# Mutating a nanobody against a Bacteroidales DUF1273 family protein

The target is a DUF1273 family protein from Bacteroidales.

Target sequence: MEQRKFSRAATAAFTGHRFVDASLREHVKKRLTRAVLDAYGNGIRNFISGFAIGFDMMAAEVVVSLKQIYPDIILTAAVPFKGQAARFGFYDRKRYDRLLEVADEVIVLSERYYPRCFLDRDEFMVNNSSLLIGYYDGREKGGTFYTIRKAMAQNIPIVNVF

Starting nanobody, numbered sequentially along the chain: EVQLQASGGGLVQAGGSLRLSCAASGRTSDIYLLAWFRQAPGKEREFVTAILWNSGLSSYTDSVKGRFTISRDNAKNTVYLEMNSLKPEDTAVYYCATPSPDRGLINYEAKTFDYWGQGTQVTVSS

A model of the two together, with the target as the first chain:
Amino acid sequence: MEQRKFSRAATAAFTGHRFVDASLREHVKKRLTRAVLDAYGNGIRNFISGFAIGFDMMAAEVVVSLKQIYPDIILTAAVPFKGQAARFGFYDRKRYDRLLEVADEVIVLSERYYPRCFLDRDEFMVNNSSLLIGYYDGREKGGTFYTIRKAMAQNIPIVNVF
Amino acid sequence: EVQLQASGGGLVQAGGSLRLSCAASGRTSDIYLLAWFRQAPGKEREFVTAILWNSGLSSYTDSVKGRFTISRDNAKNTVYLEMNSLKPEDTAVYYCATPSPDRGLINYEAKTFDYWGQGTQVTVSS
């Protein structure tokens, strides 16, 4: 079975904070679903999530749901190192494992942890995408800020669902 | 409604500098992104640079990187474009623009911007 490889032009990546306020989760999920549908309508087929706790896994779950309607949607996991979920709590580890089972592609960027592995994973995602779908509150720190900055430097458009 | 007023254009020799201003008025609390576009005679409007209102993060088209700097003064509701090392190819009418607040989008295509200022002419002589 041949493995399908999508171009950068057909690829979007997710970036977002690890905390999504429980009172806003359904609102964010609806906006995220709209953003994914709009991206699909513009030719995006490959969606890359970093599979981190919070927005990344919510986004992956939205993609999985939409794959049941649009079978040509591809979910790609960009895992910064083998064992990313080793320190996840029980619930998040089960979500992670289920999502990995259904992901169409799993890219493991490193066999082991190193201090820059999360930022390098984020750069990989930006360098391989033509659109970001983000959950970003405007704060000038953290991995989401870093990822947004890298995307803007490359003129990659960003849909913010915050 | 947001209202935008661009100013600061003029005639300058190649290698020179200009500073453009974009003053915002009206519902300025709706602004989250402001961009500069330019239009040379006979050409479509093209993206030059954009800045996020709150964070100050910016993006630049490749031909102006290292030469142009966008900045903002949120207290004055004004965005500046410092243009250095100007080339004849930079000759254009420069416009500032902002998208509708309900989009939550950072995009670089002119069609995604809803509010436009009047242009200011920049002419770079050889």

Every structure and binding outcome described here comes from computational prediction, and none is measured.

## 1. I106->V

The mutation I106->V in CDR3 makes predicted binding much weaker. In the starting design, which serves as the baseline, I106 rests against target M152 and I158, and its backbone hydrogen-bonds to that of I158. Valine keeps the branched, nonpolar shape but is one carbon shorter, and the mutant has no reliably placed complex. In this sequence, the extra reach may matter for hydrophobic packing. I106 stays.

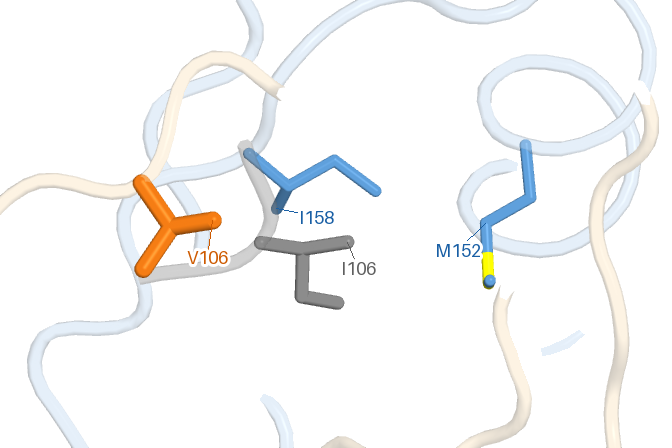
Binder I106->V, overlaid on the baseline pose, with the old side chain in gray, the new one in orange and target M152 and I158 in blue. Dashes in these pictures mark polar contacts in a single prediction; some don't hold up in repeat predictions, and the text doesn't count them.

## 2. L52->K

In CDR2, L52->K is computed to be strongly unfavorable. The binder's leucine lies against M152, on a target helix, whereas the lysine mutant cannot be positioned with confidence. A likely reason is that lysine brings a charge next to a nonpolar patch, where it would shed water with little compensation. The baseline is unchanged.

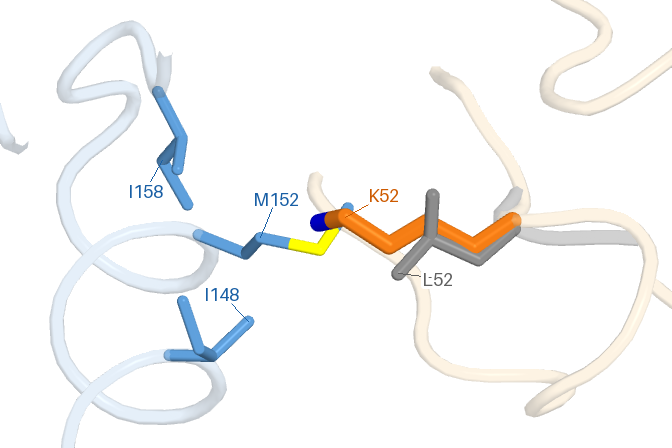
Binder L52->K, overlaid on the baseline pose, with target I148, M152 and I158.

## 3. S59->Y

Predicted binding is far weaker with S59->Y in CDR2. The serine fits closely against target M152, hydrogen-bonding to its backbone and to target N155. Tyrosine also has a hydroxyl, but carries it at the far end of a large ring, probably too far out for the same bonds and too bulky for the space. No dependable pose emerges, and S59 is retained.

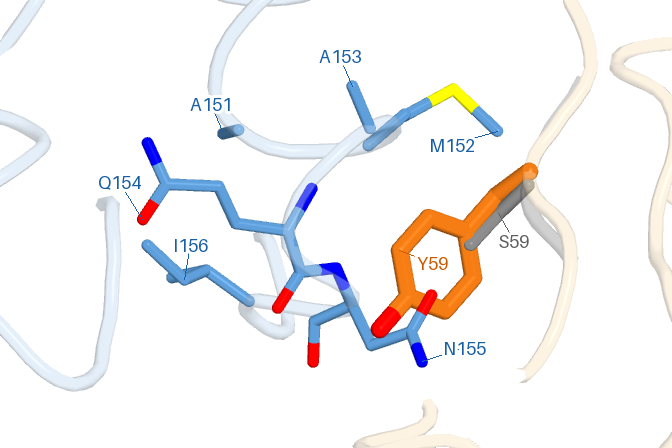
Binder S59->Y, overlaid on the baseline pose, with target residues A151 through I156.

## 4. L52->Y

The CDR2 mutant L52->Y has much weaker predicted binding than the baseline. Leucine's contact with target M152 gives way to an uncertain binding arrangement. Tyrosine is uncharged, so charge alone cannot account for this position's sensitivity; the size and shape of leucine appear to count as well. The mutation is dropped.

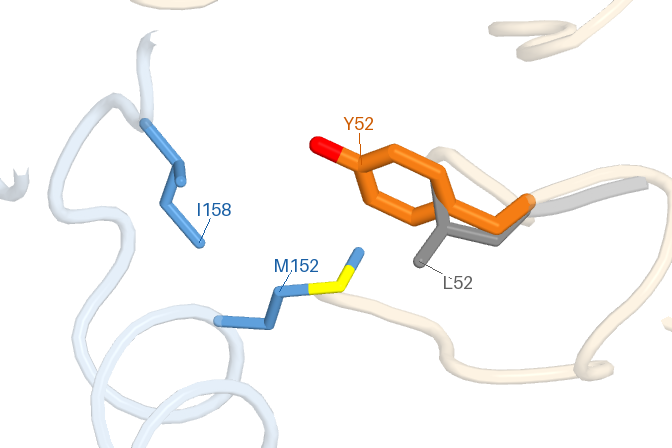
Binder L52->Y, overlaid on the baseline pose, beside target M152 and I158.

## 5. N107->K

N107->K, in CDR3, is computed to be highly unfavorable. The asparagine only grazes target P157, yet the lysine mutant has no convincing placement on the target. So slight a contact does not explain the loss. Position 107 lies between binder I106 and Y108, which both engage the target, so an effect on loop shape is possible. The baseline keeps N107.

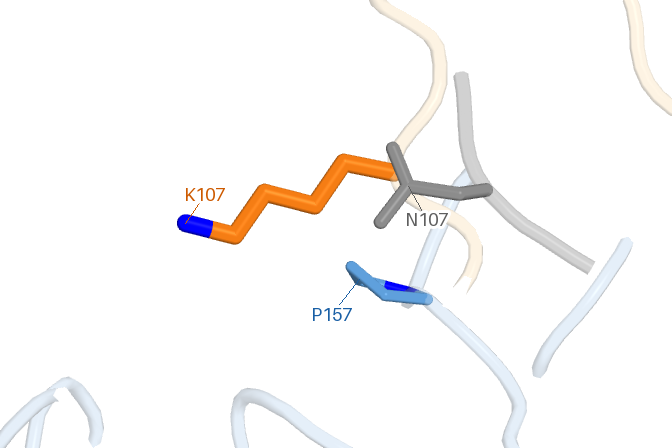
Binder N107->K with target P157.

## 6. S58->T

With S58->T in CDR2, predicted binding is much stronger. Serine brushes target M152, and threonine brushes both M152 and A153, a difference too small to explain the gain. The branched side chain may restrict the local backbone and steady its neighbors, binder L57 and S59, which sit against the target helix. This mutant becomes the baseline.

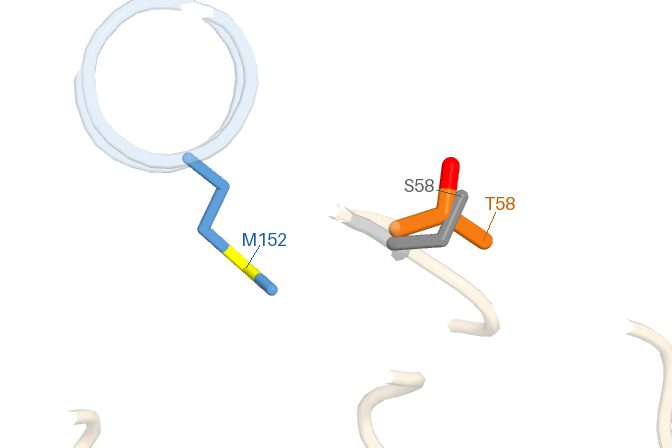
Binder S58->T beside target M152.

## 7. I106->V

On the baseline carrying T58, I106->V is again computed to be strongly unfavorable. Isoleucine still contacts target M152 and I158 and pairs with the I158 backbone, while the valine mutant yields no trustworthy complex. Whatever T58 contributes, it apparently does not make up for the shorter side chain. I106 remains.

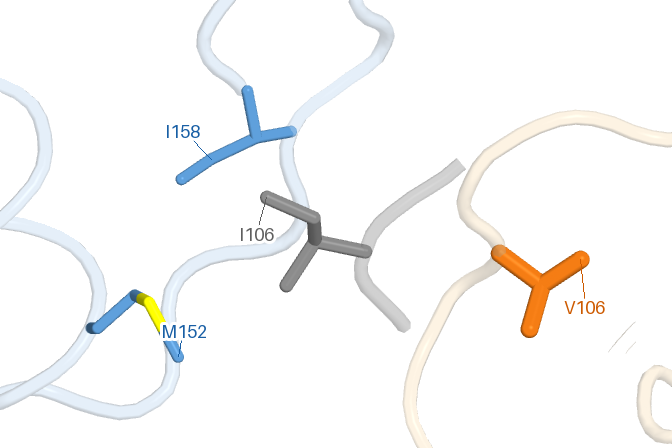
Binder I106->V, overlaid on the pose of the T58 baseline, with target M152 and I158.

## 8. L52->P

Predicted binding weakens sharply with L52->P. The leucine that meets target M152 is gone, and the binder's position becomes uncertain. Proline has a shorter reach, lacks a backbone amide hydrogen and constrains the chain, so it could both remove packing and distort CDR2. It is not carried forward.

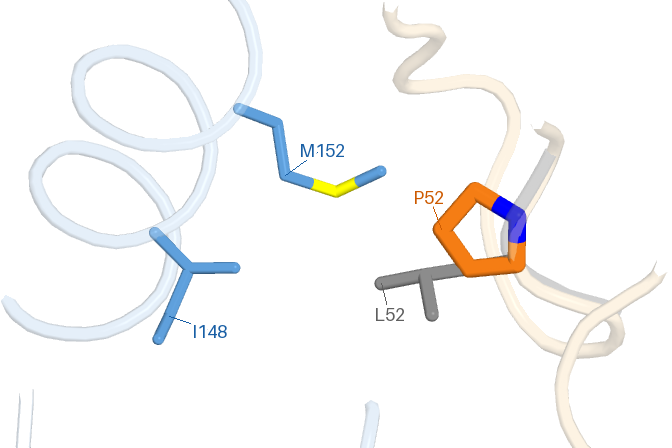
Binder L52->P, overlaid on the baseline pose, with target I148 and M152.

## 9. P101->A

P101->A in CDR3 leaves predicted binding essentially unchanged. Neither proline nor alanine makes a lasting contact with the target. Alanine frees the backbone from the proline ring, so the result suggests that rigidity at this point in the loop matters little. The baseline keeps P101.

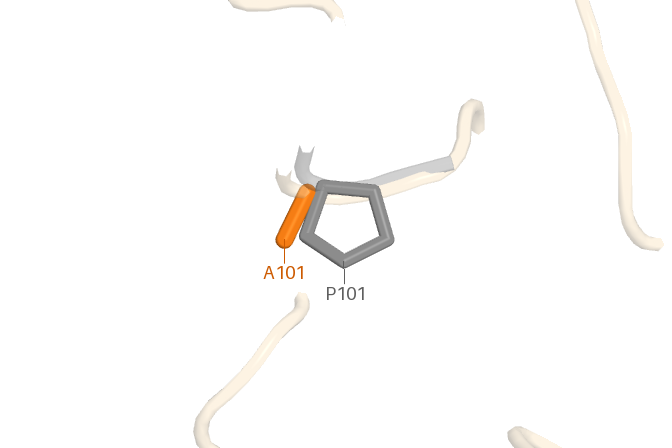
Binder P101->A, with no target residue near enough to be drawn.

## 10. G56->T

The CDR2 mutation G56->T is computed to be about neutral. Glycine has no persistent target contact, whereas threonine lies against E140, in a target loop, and hydrogen-bonds to it through both backbone and side chain. These additions bring no clear benefit in this sequence, perhaps because they are offset by the cost of removing water from polar groups or adjusting the loop. G56 stays in the baseline.

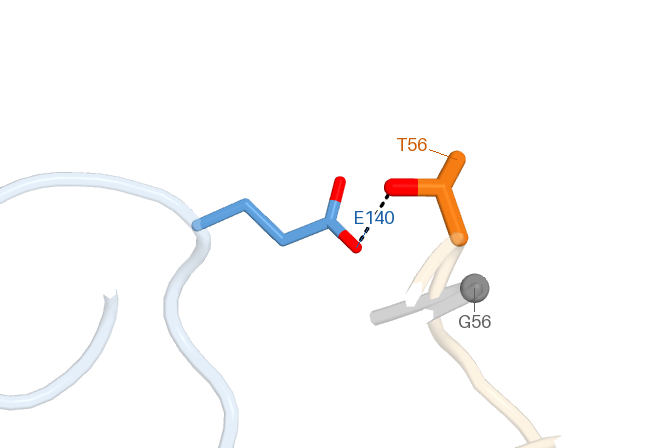
Binder G56->T with target E140.

## 11. T58->V

Predicted binding holds about level with T58->V in CDR2. Valine makes the same glancing contacts with target M152 and A153 as threonine. The two share a branch at the beta carbon, but valine has no hydroxyl, which suggests that the earlier gain over serine comes from shape more than hydrogen bonding. T58 is kept.

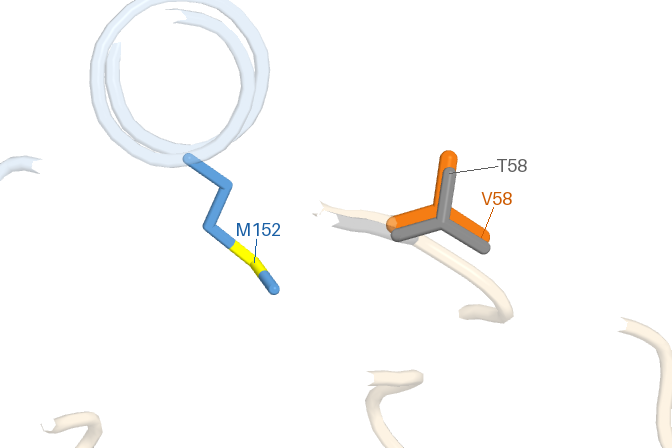
Binder T58->V beside target M152.

## 12. P99->I

P99->I, in CDR3, is computed to be favorable. Neither residue touches the target consistently, but the mutant gains a hydrogen bond elsewhere, between binder Y32 in CDR1 and N160 on the target strand. The effect therefore seems indirect: replacing proline may let CDR3 and the neighboring CDR1 settle into a better arrangement. The baseline now carries T58 and I99.

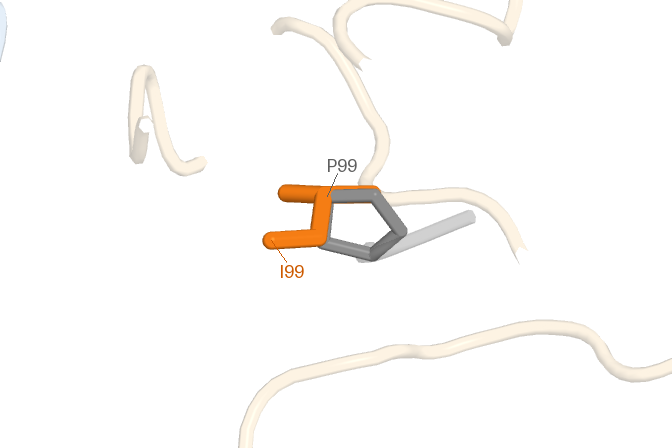
Binder P99->I, with no target residue close enough to appear.

## 13. L52->E

Against the updated baseline, L52->E gives far weaker predicted binding. Leucine still leans on target M152, and the glutamate mutant has no well-defined pose. A carboxylate is probably a poor partner for this nonpolar surface. Taken with lysine, tyrosine and proline, the result points to a preference for a medium-sized aliphatic side chain on an unstrained backbone. L52 stays.

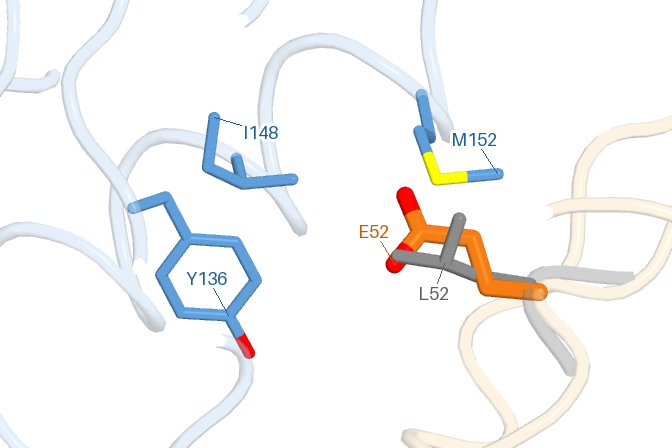
Binder L52->E, overlaid on the baseline pose, with target Y136, I148 and M152.

## 14. I106->V

With T58 and I99 both present, I106->V makes little difference to predicted binding. Valine now preserves isoleucine's packing against target M152 and I158, along with the backbone hydrogen bond to I158. Only P99->I separates this sequence from mutant 7, so I99 may support the interface enough to tolerate a smaller side chain. As there is no gain, the baseline keeps I106.

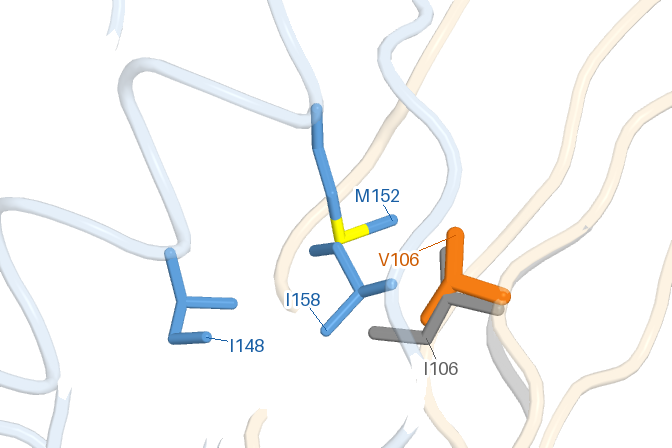
Binder I106->V with target I148, M152 and I158.

## 15. Y108->M

The CDR3 mutation Y108->M is computed to be very unfavorable. Tyrosine spreads over target loop residues N155, I156 and P157 and hydrogen-bonds to the I156 backbone; methionine retains only the contact with N155. Binder N107 now presses against target P157, but the framework loses its hydrogen bonds from Y60 to target N155 and from K65 to the target A153 backbone. The broad ring and its hydroxyl seem to help seat the wider interface in a way that flexible methionine cannot. Y108 is retained.

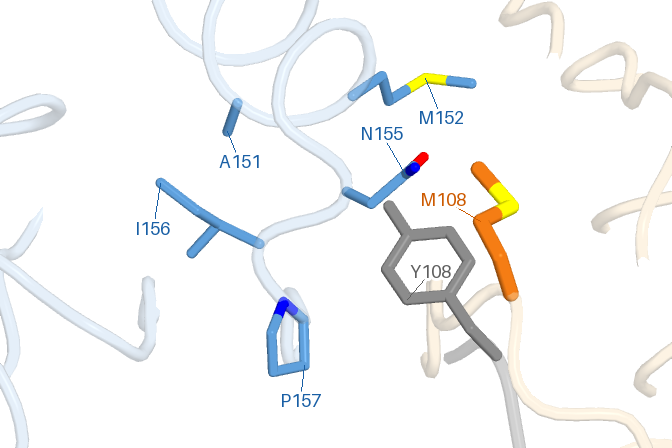
Binder Y108->M with target A151, M152, N155, I156 and P157.

## 16. S59->T

Predicted binding is weaker with S59->T in CDR2. Threonine reproduces serine's contact with target M152 and its hydrogen bonds to the M152 backbone and N155. However, binder K65 loses its bond to the backbone of target A153. The added methyl may nudge the surfaces apart at a tight spot, consistent with the larger penalty for tyrosine. S59 remains.

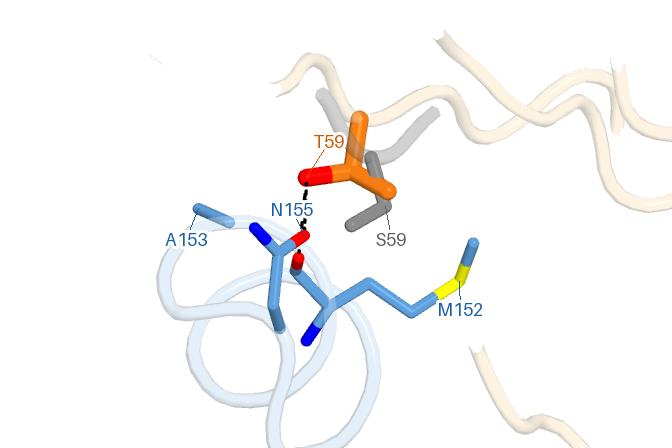
Binder S59->T with target M152, A153 and N155.

## 17. G56->T

On the baseline with T58 and I99, G56->T is computed to be favorable. Where glycine has no stable contact, threonine again meets target E140 with packing and with backbone and side-chain hydrogen bonds. This time binder S55 also hydrogen-bonds to E140, binder L57 trades target I148 for Y136, and binder L52 loses its packing against target M152. CDR2 appears to shift toward the target loop, where hydroxyls suit the glutamate's carboxylate. The only difference from mutant 10 is I99, which may permit that shift. T56 is carried forward.

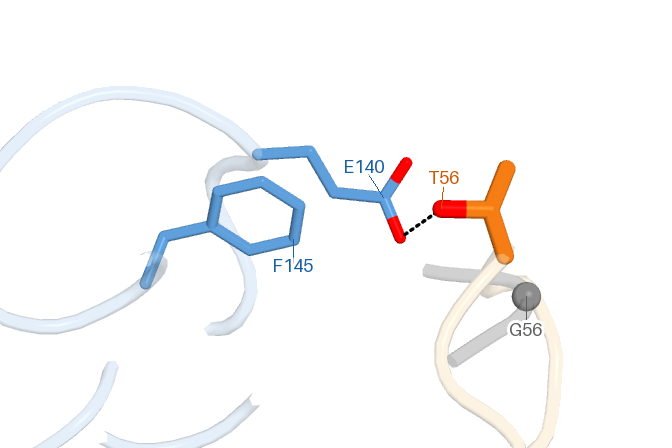
Binder G56->T with target E140 and F145.

## The final design and what the target wants

The best design combines S58->T, P99->I and G56->T. Its predicted binding is much stronger than that of the starting nanobody, and its interface is modelled with confidence.

Final sequence: EVQLQASGGGLVQAGGSLRLSCAASGRTSDIYLLAWFRQAPGKEREFVTAILWNSTLTSYTDSVKGRFTISRDNAKNTVYLEMNSLKPEDTAVYYCATISPDRGLINYEAKTFDYWGQGTQVTVSS

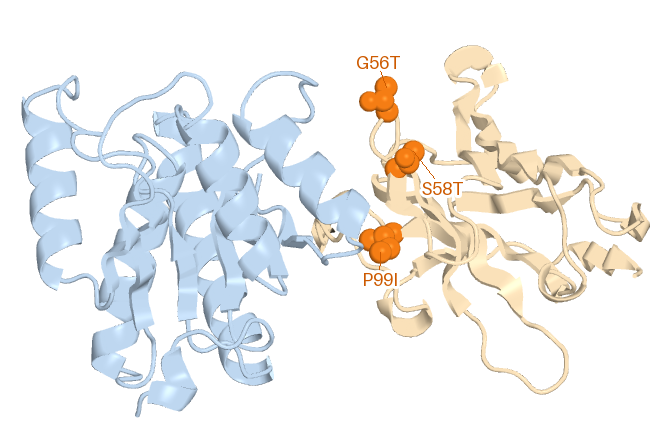
The whole final complex, with the target in pale blue, the binder in pale orange and the mutated side chains T56, T58 and I99 as orange spheres.

The predictions favor a CDR3 that runs along the target strand. Binder G104 and I106 pair backbone to backbone with target N160 and I158, respectively, and binder L105 covers target V159. Position 106 suits a branched hydrophobic residue against target M152 and I158, with isoleucine more dependable than valine. Binder Y108 supplies an aromatic ring and a hydrogen bond to the adjoining target loop, while Y32 in CDR1 bonds to target N160.

On the target helix, the favored design lays the hydrophobic binder L57 across F145, R149 and M152, reaching loop residue Y136 too. Binder position 59 does best with the small hydroxyl side chain of serine, alongside framework hydrogen bonds from Y60 and K65 to target N155 and A153. Small hydrogen-bond donors at binder positions 55 and 56 suit target E140. The predictions also favor a beta-branched residue at binder position 58 and isoleucine at 99, although these have little or no contact with the target.

The computed outcomes argue against extra bulk at binder position 59, lysine at 107, methionine at 108, and charged residues, tyrosine or proline at 52. Leucine is the best residue tried at 52, though all those comparisons precede the loss of its packing against target M152. Context matters as well: G56->T is predicted to help, and I106->V to be tolerated, only once I99 is in place.